Substitutions in a nanobody against a DUF2283 domain-containing protein: questions and results

Target, a DUF2283 domain-containing protein from Archaea: MEATVENVDKLDVAYDKQRDVLYISFGEPREADESKLTENDIVVRYRHGKVVGLTIISFSKRLPPEH
Starting nanobody, the first parent sequence: QVQLAETGGGLVQPGGARTLSCAASESIENIYMMGWYRQAPGKPRELVAEITVAGYIDYGDSLKGRFTISRDNAANTVNLQMNNLAPEDTALYYCNAKAVRGDRTYDYWGQGTQVTVSS

Here is the predicted structure of the unmutated complex.
């Protein structure tokens, strides 16, 4: 899937520790009206057909293990 | 109507095995997590196993490696292989699916399928 993103210069990042989910918003966080889940456990969030953010599911499991 | 269809429950002898299966309705979009919870009488519901689209798995602490979860993403189906069953595994087993639409997360639950391990 291809996506066009705007406001890549200004990222808002928030981590939900209880759900282990990382929210990345392009520009100020905006309400999404549509979502698409990828095969890599990443949700692309849309508002009025434009990508407004990403939701990274199982974020802590993607980090490299400590030696 | 039926959003999660559970099969595979029933009576089993100690030491036996059983496979539970759950299929999610096609009407549920963006299911990022599927799994199983169980509840014995008088006890709180507890996680048995859950698996994401990418294959990240969490198992409940009490299972000691006896259970294996797998998922068919194209069919939105999750299976739980239970081995070496004991009376303490007797419970109502619920299928769970977690989905997302917009900014909201939705939990879907099956009606539960009973697994009874005879003493």

Both chains are numbered sequentially from their first residue. All structures and binding outcomes in this document are computed, not measured in an experiment.

The modelled site is centred on the target stretch from Glu31 to Asp41, with Val43, Arg45, Ile57, Ser58 and Lys61 nearby. It mixes exposed backbone, a nonpolar patch around Leu37 and Ile57, and charges of both signs. In the nanobody, CDR1 (Asn30, Tyr32) meets Ser35, Leu37 and Ile57. CDR2 (Thr52 to Asp58) covers Leu37 to Asp41 and reaches Ser58 and Lys61. CDR3 (Val100 to Asp103) lies along Glu31 to Ser35, Val43 and Arg45.

Each variant below is compared with the parent sequence of that moment.

1. Gly102, in CDR3, makes a backbone hydrogen bond to the target's Ser35. What does G102P do?
Result: The variant scores below the parent sequence, which stays in place. Pro102 rests against Ala32 and Asp33 of the target, and the bond to Ser35 is gone. The binder's Asp107 gains a salt bridge with Arg19, evidently without making up the difference. Proline is bulkier and more rigid than glycine, which may be what this close spot resists.

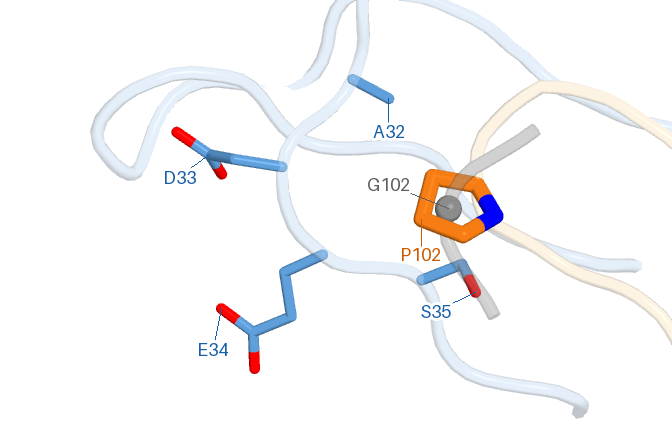
Close-up of G102P with target residues Ala32, Asp33, Glu34 and Ser35 in blue, the old side chain in gray and the new one in orange. In every panel, a dashed line is a polar contact in that particular model; the text follows the consensus of the predictions, so the two can differ.

2. Ile31, in CDR1, only grazes the target's Leu37. How does the polar substitution I31Q fare?
Result: A large predicted loss; the parent sequence is kept. The model does not place Gln31 reliably, so no new contacts can be described. Swapping a nonpolar side chain for a polar one near Leu37 is a plausible cause, but so slight a contact does not explain so large a drop.

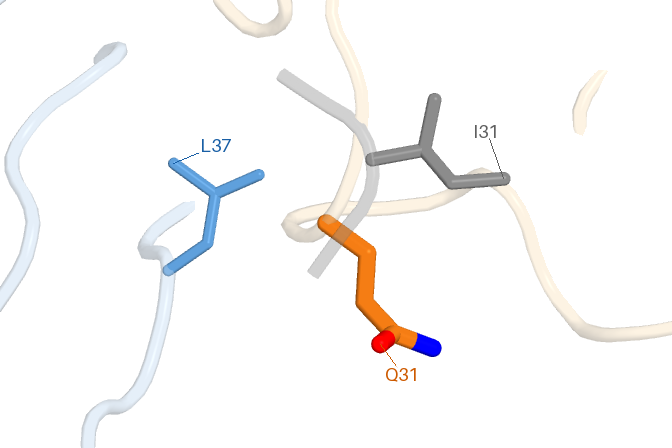
I31Q laid onto the earlier design's pose, with the target's Leu37.

3. Tyr56, in CDR2, lies against Ser58 and Lys61 of the target. What happens with Y56R?
Result: The substitution is predicted to be about neutral, and it is not carried forward. Arg56 forms a salt bridge with Asp41 but also sits against Arg62, which has the same charge. The neighbouring Val53 now touches Asp41 instead of Glu39. Attraction to one residue and repulsion from the other may roughly cancel.

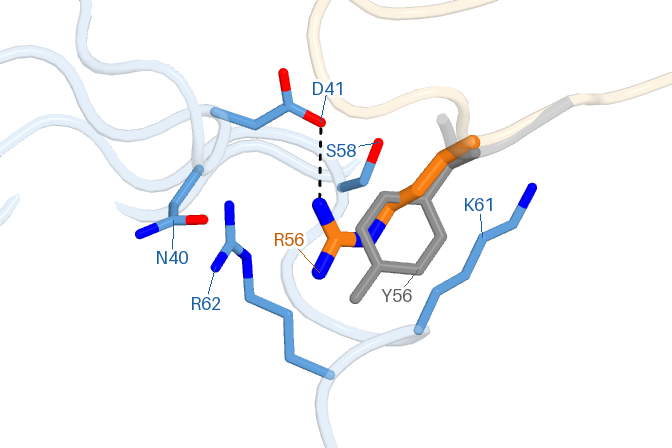
Close-up of Y56R with target residues Asn40, Asp41, Ser58, Lys61 and Arg62.

4. G102P returns, now paired with R104K. Gly102 has its backbone hydrogen bond to Ser35, while Arg104 has no lasting contact with the target. Does the pair help?
Result: It is predicted to impair binding, so the parent sequence does not change. Pro102 touches Ala32, Asp33 and Glu34 but again lacks the bond to Ser35, and Lys104 is as detached as the arginine was. The outcome resembles that of G102P alone, so the proline probably accounts for much of it.

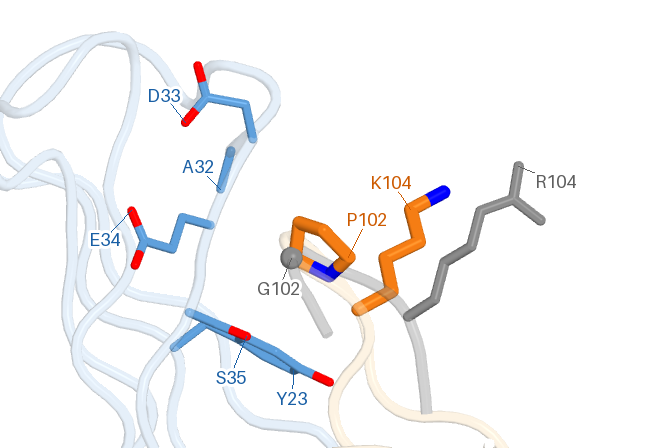
Close-up of G102P and R104K with target residues Tyr23, Ala32, Asp33, Glu34 and Ser35.

5. The side chain of Asn30, in CDR1, hydrogen-bonds to the backbone of Ser35 and Leu37 and rests against Leu37. Val53, in CDR2, covers Leu37 and Glu39, and its backbone bonds to Asp41. What do N30W and V53H do together?
Result: The variant is predicted to bind more weakly and is dropped. Neither new side chain has a dependable position in the model. Tryptophan cannot readily replace asparagine's paired polar contacts, which may contribute, but this trial cannot divide the loss between the two substitutions.

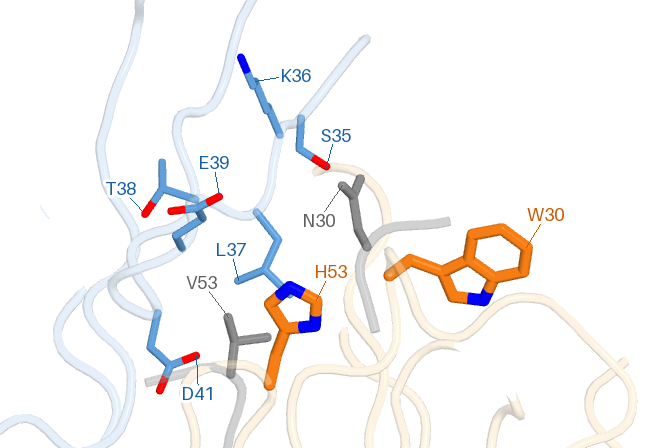
Close-up of N30W and V53H with target residues Ser35, Lys36, Leu37, Thr38, Glu39 and Asp41.

6. What if Asn30, with its hydrogen bonds to the backbone of Ser35 and Leu37, changes alone, as N30F?
Result: N30F scores below the parent sequence, which remains the reference. Phe30 cannot be placed with confidence. Its side chain has no group for hydrogen bonding of asparagine's kind, so losing those bonds is the likely cost, even with nonpolar Leu37 close by.

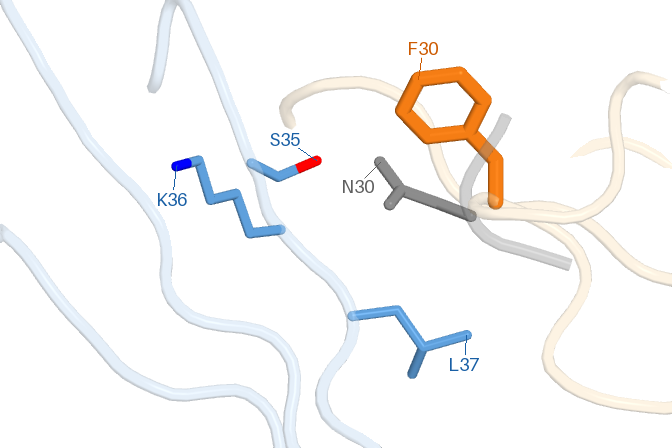
Close-up of N30F with target residues Ser35, Lys36 and Leu37.

7. N30L and V53L put leucine at both positions, replacing the asparagine that bonds to the Ser35 and Leu37 backbone and the valine that covers Leu37 and Glu39. Is extra nonpolar surface useful?
Result: The pair is predicted to be deleterious and is not kept. The model settles on no trustworthy position for either leucine. Leu30 cannot form asparagine's hydrogen bonds, a probable part of the loss; the share due to Leu53 is unknown.

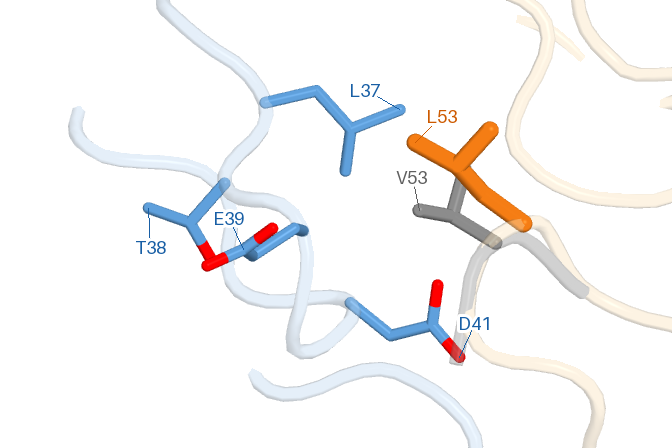
Close-up of V53L with target residues Leu37, Thr38, Glu39 and Asp41.

8. Asp103, in CDR3, touches Glu31 and Ala32, hydrogen-bonds through its side chain to the backbone of Ala32, and forms a salt bridge with Arg45. What is the effect of D103S?
Result: Almost none, by prediction: the variant scores level with the parent sequence, which is retained. Ser103 keeps the hydrogen bond to the Ala32 backbone but not the salt bridge. The charge pairing with Arg45 therefore seems to add little to the predicted binding.

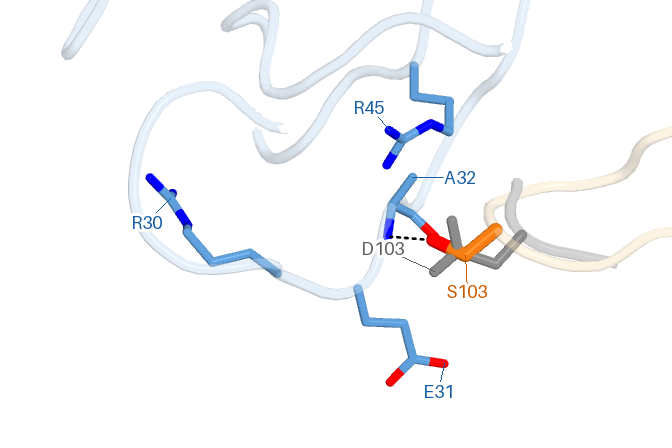
Close-up of D103S with target residues Arg30, Glu31, Ala32 and Arg45.

9. N30W is now tried without any change at Val53. Does tryptophan do better in place of Asn30 and its bonds to the Ser35 and Leu37 backbone?
Result: No; a predicted loss, and the parent sequence stands. Trp30 has no reliable placement. Tryptophan, phenylalanine and leucine all fall short here, which fits a need for asparagine's polar side chain.

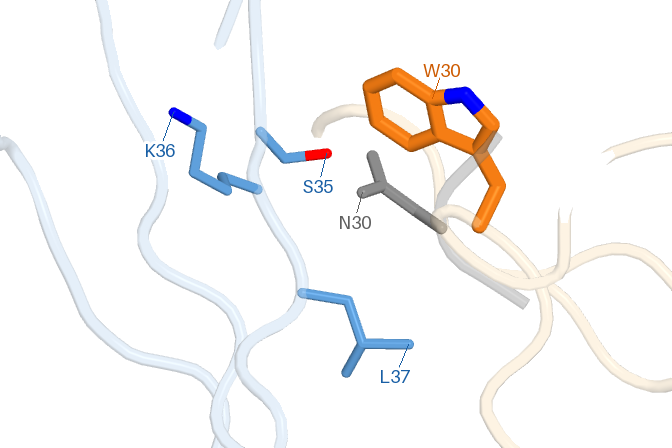
Close-up of N30W with target residues Ser35, Lys36 and Leu37.

10. Asp58, in CDR2, forms a salt bridge with the target's Lys61, and Asp103 contacts Glu31, Ala32 and Arg45. What follows from D58E with D103Y?
Result: The double variant is predicted to bind more weakly and is set aside. Glu58 has the same charge but a longer side chain, and it holds no lasting contact. Tyr103 rests against Tyr23 and Arg45 and hydrogen-bonds to Ser25 and Arg45. The lost pairing with Lys61 may outweigh these gains, though the two effects are not separated.

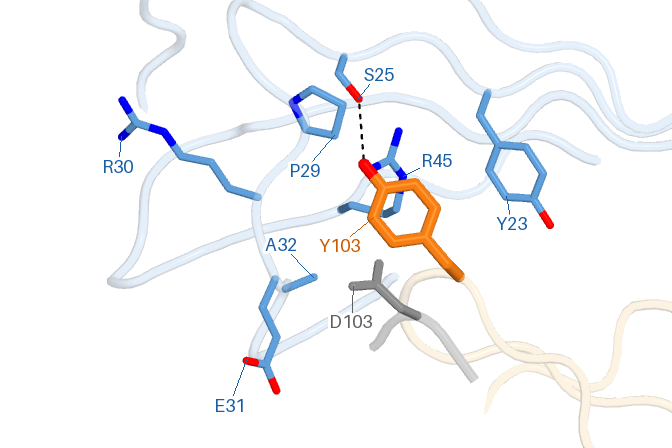
Close-up of D103Y with target residues Tyr23, Ser25, Pro29, Arg30, Glu31, Ala32 and Arg45.

11. Val53 covers Leu37 and Glu39 and bonds through its backbone to Asp41; Tyr56 lies against Ser58 and Lys61. What do V53F and Y56D do together?
Result: The variant scores above the parent sequence and replaces it, so both substitutions are carried forward. Phe53 covers Leu37, Thr38 and Glu39 and keeps the backbone bond to Asp41, while Asp56 forms a salt bridge with Lys61. A larger aromatic surface and an opposite charge may each suit their surroundings, but their shares are unknown.

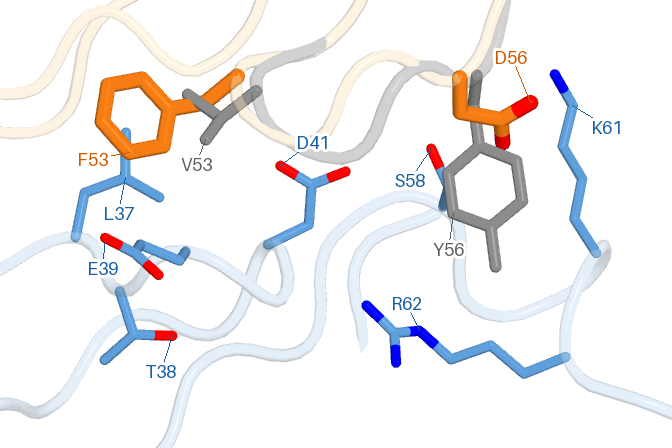
Close-up of V53F and Y56D with target residues Leu37, Thr38, Glu39, Asp41, Ser58, Lys61 and Arg62.

12. Thr52, in CDR2, hydrogen-bonds to the target's Asp41 and rests against it. Can histidine serve instead, as T52H?
Result: The predicted loss is large, and the parent sequence with Phe53 and Asp56 is kept. His52 has no dependable position. Histidine is much bulkier than threonine and may not fit where the small hydroxyl-bearing side chain meets Asp41.

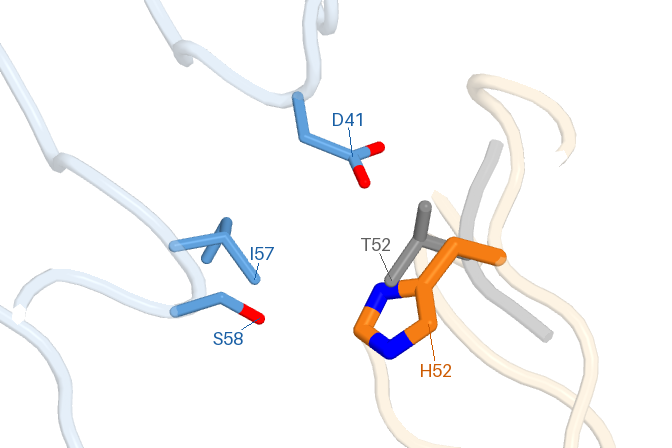
Close-up of T52H with target residues Asp41, Ile57 and Ser58.

13. Asp56 now pairs with Lys61, and Gly102 still has its backbone bond to Ser35. What is the effect of D56P with G102S?
Result: This variant is predicted to impair binding and goes no further. Pro56 only skims Asp41. Ser102 touches Ala32 and hydrogen-bonds to its backbone, but the bond from position 102 to Ser35 is lost. Asn30 gains a hydrogen bond to Ser35, while Asp103 no longer rests against Ala32. Proline has no charge to offer Lys61, one possible cause among several.

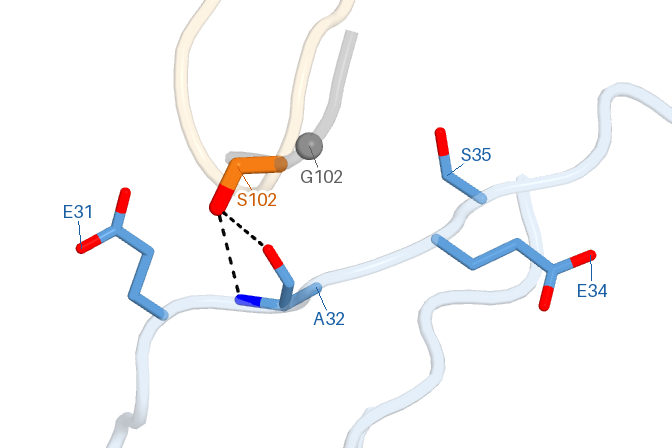
Close-up of G102S with target residues Glu31, Ala32, Glu34 and Ser35.

14. Tyr32, in CDR1, lies against Leu37 and Ile57 of the target. Does a larger aromatic ring system, Y32W, improve on it?
Result: It scores far below the parent sequence, which is unchanged. The model offers no reliable placement for Trp32. Both residues are aromatic, so tryptophan's greater size is a plausible problem, though the contacts cannot confirm it.

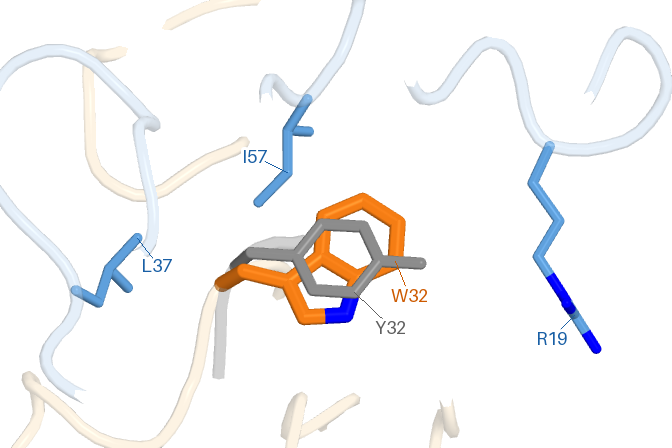
Close-up of Y32W with target residues Arg19, Leu37 and Ile57.

15. Thr105, in CDR3, just brushes Arg19 and Tyr23 of the target. What does T105W do?
Result: It is predicted to improve binding, and Trp105 joins the parent sequence. The new side chain spreads over Arg19, Val21, Tyr23, Thr55 and Ile57 and hydrogen-bonds to Tyr23. A large aromatic group probably suits this partly nonpolar surface, which threonine left mostly uncovered.

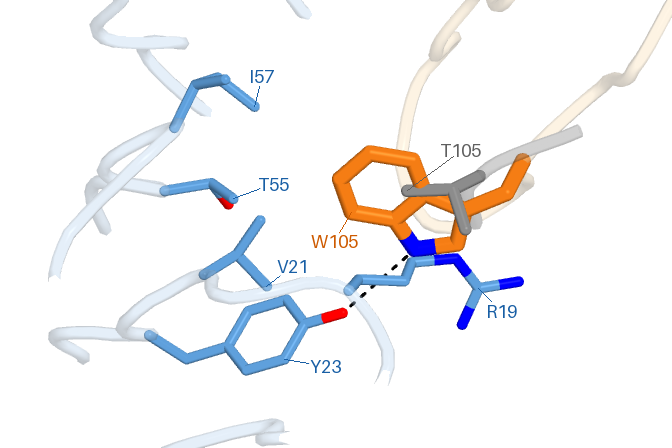
Close-up of T105W with target residues Arg19, Val21, Tyr23, Thr55 and Ile57.

16. Arg101, in CDR3, has only a faint contact with the target's Ser35. What changes with R101N?
Result: A predicted gain, so Asn101 is carried forward. Its side chain hydrogen-bonds to the backbone of Ser35, and Asp103 adds a backbone-to-backbone hydrogen bond with Ala32. A shorter polar side chain appears better suited to this exposed backbone than a long charged one.

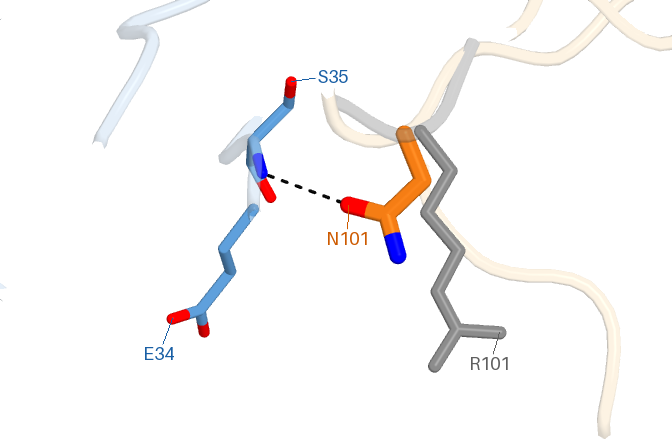
Close-up of R101N with target residues Glu34 and Ser35.

17. Ile31 grazes Leu37, and Phe53 covers Leu37, Thr38 and Glu39 while its backbone bonds to Asp41. How do I31M and F53R fare together?
Result: The pair is predicted to be strongly deleterious, and the parent sequence is kept. Neither new side chain can be placed reliably. Replacing an aromatic group with a charged one beside Leu37 may be costly, but the contribution of Met31 is not isolated.

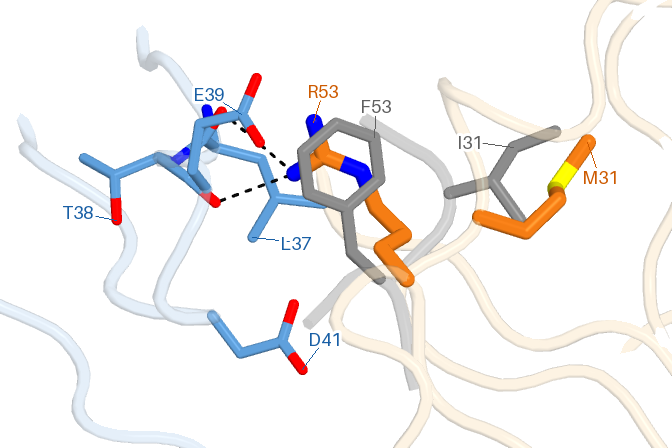
Close-up of I31M and F53R with target residues Leu37, Thr38, Glu39 and Asp41.

18. Thr52 hydrogen-bonds to Asp41, and Gly102 bonds through its backbone to Ser35. What do T52V and G102L do?
Result: The variant scores far below the parent sequence and is rejected. Val52 touches Asp41 without the hydrogen bond. Leu102 keeps the backbone bond to Ser35 and rests against Ala32, Asp33 and Glu34. Elsewhere, Asn30 loses Lys36, Val100 loses Val43, and Asn101 bonds to Ser35 itself rather than to its backbone. Valine's missing hydroxyl may matter, but the two substitutions cannot be separated.

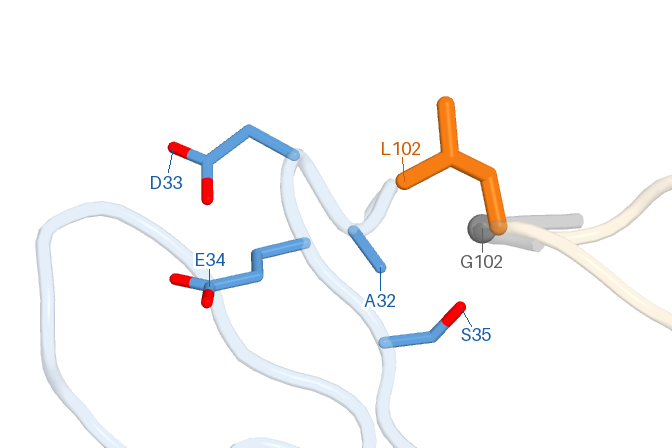
Close-up of G102L with target residues Ala32, Asp33, Glu34 and Ser35.

The best design overall is the parent sequence left after the last variant. It carries V53F, Y56D, T105W and R101N, and is predicted to bind far more tightly than the starting nanobody.

Final design: QVQLAETGGGLVQPGGARTLSCAASESIENIYMMGWYRQAPGKPRELVAEITFAGDIDYGDSLKGRFTISRDNAANTVNLQMNNLAPEDTALYYCNAKAVNGDRWYDYWGQGTQVTVSS

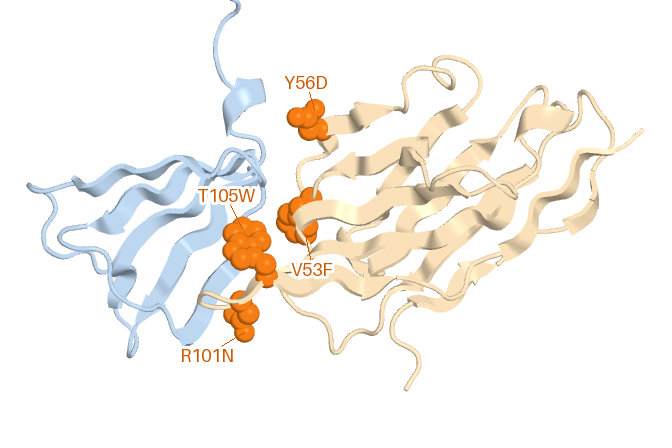
The whole final complex, with the target in pale blue, the binder in pale orange, and the side chains that differ from the start as orange spheres.

What this target wants from a binder

The predictions favor a polar side chain at position 30, where asparagine bonds to the backbone of Ser35 and Leu37; phenylalanine and tryptophan alone score lower, as does leucine in a pair. They also favor asparagine over arginine at 101, beside the same Ser35 backbone. At 102, glycine is preferred: proline alone lowers the score, and serine and leucine appear only in losing pairs.

Around the nonpolar patch, they favor keeping Tyr32 rather than tryptophan, and Ile31 rather than glutamine. A broad aromatic group at 105 is favored over Val21, Tyr23 and Ile57. Phenylalanine at 53 looks suitable above Leu37, although its gain came only together with Y56D.

Threonine at 52, facing Asp41, should stay, since histidine is strongly disfavored and valine fails in a pair. Near Lys61, acidic side chains make sense. Asp58 keeps its salt bridge in the final model, whereas that of Asp56 is no longer among the listed contacts, so its value is less certain. Position 103 tolerates serine as well as aspartate.

By these predictions, the main things to avoid are side chains at 30 that cannot replace asparagine's hydrogen bonds, added bulk at 102, and the loss of threonine at 52.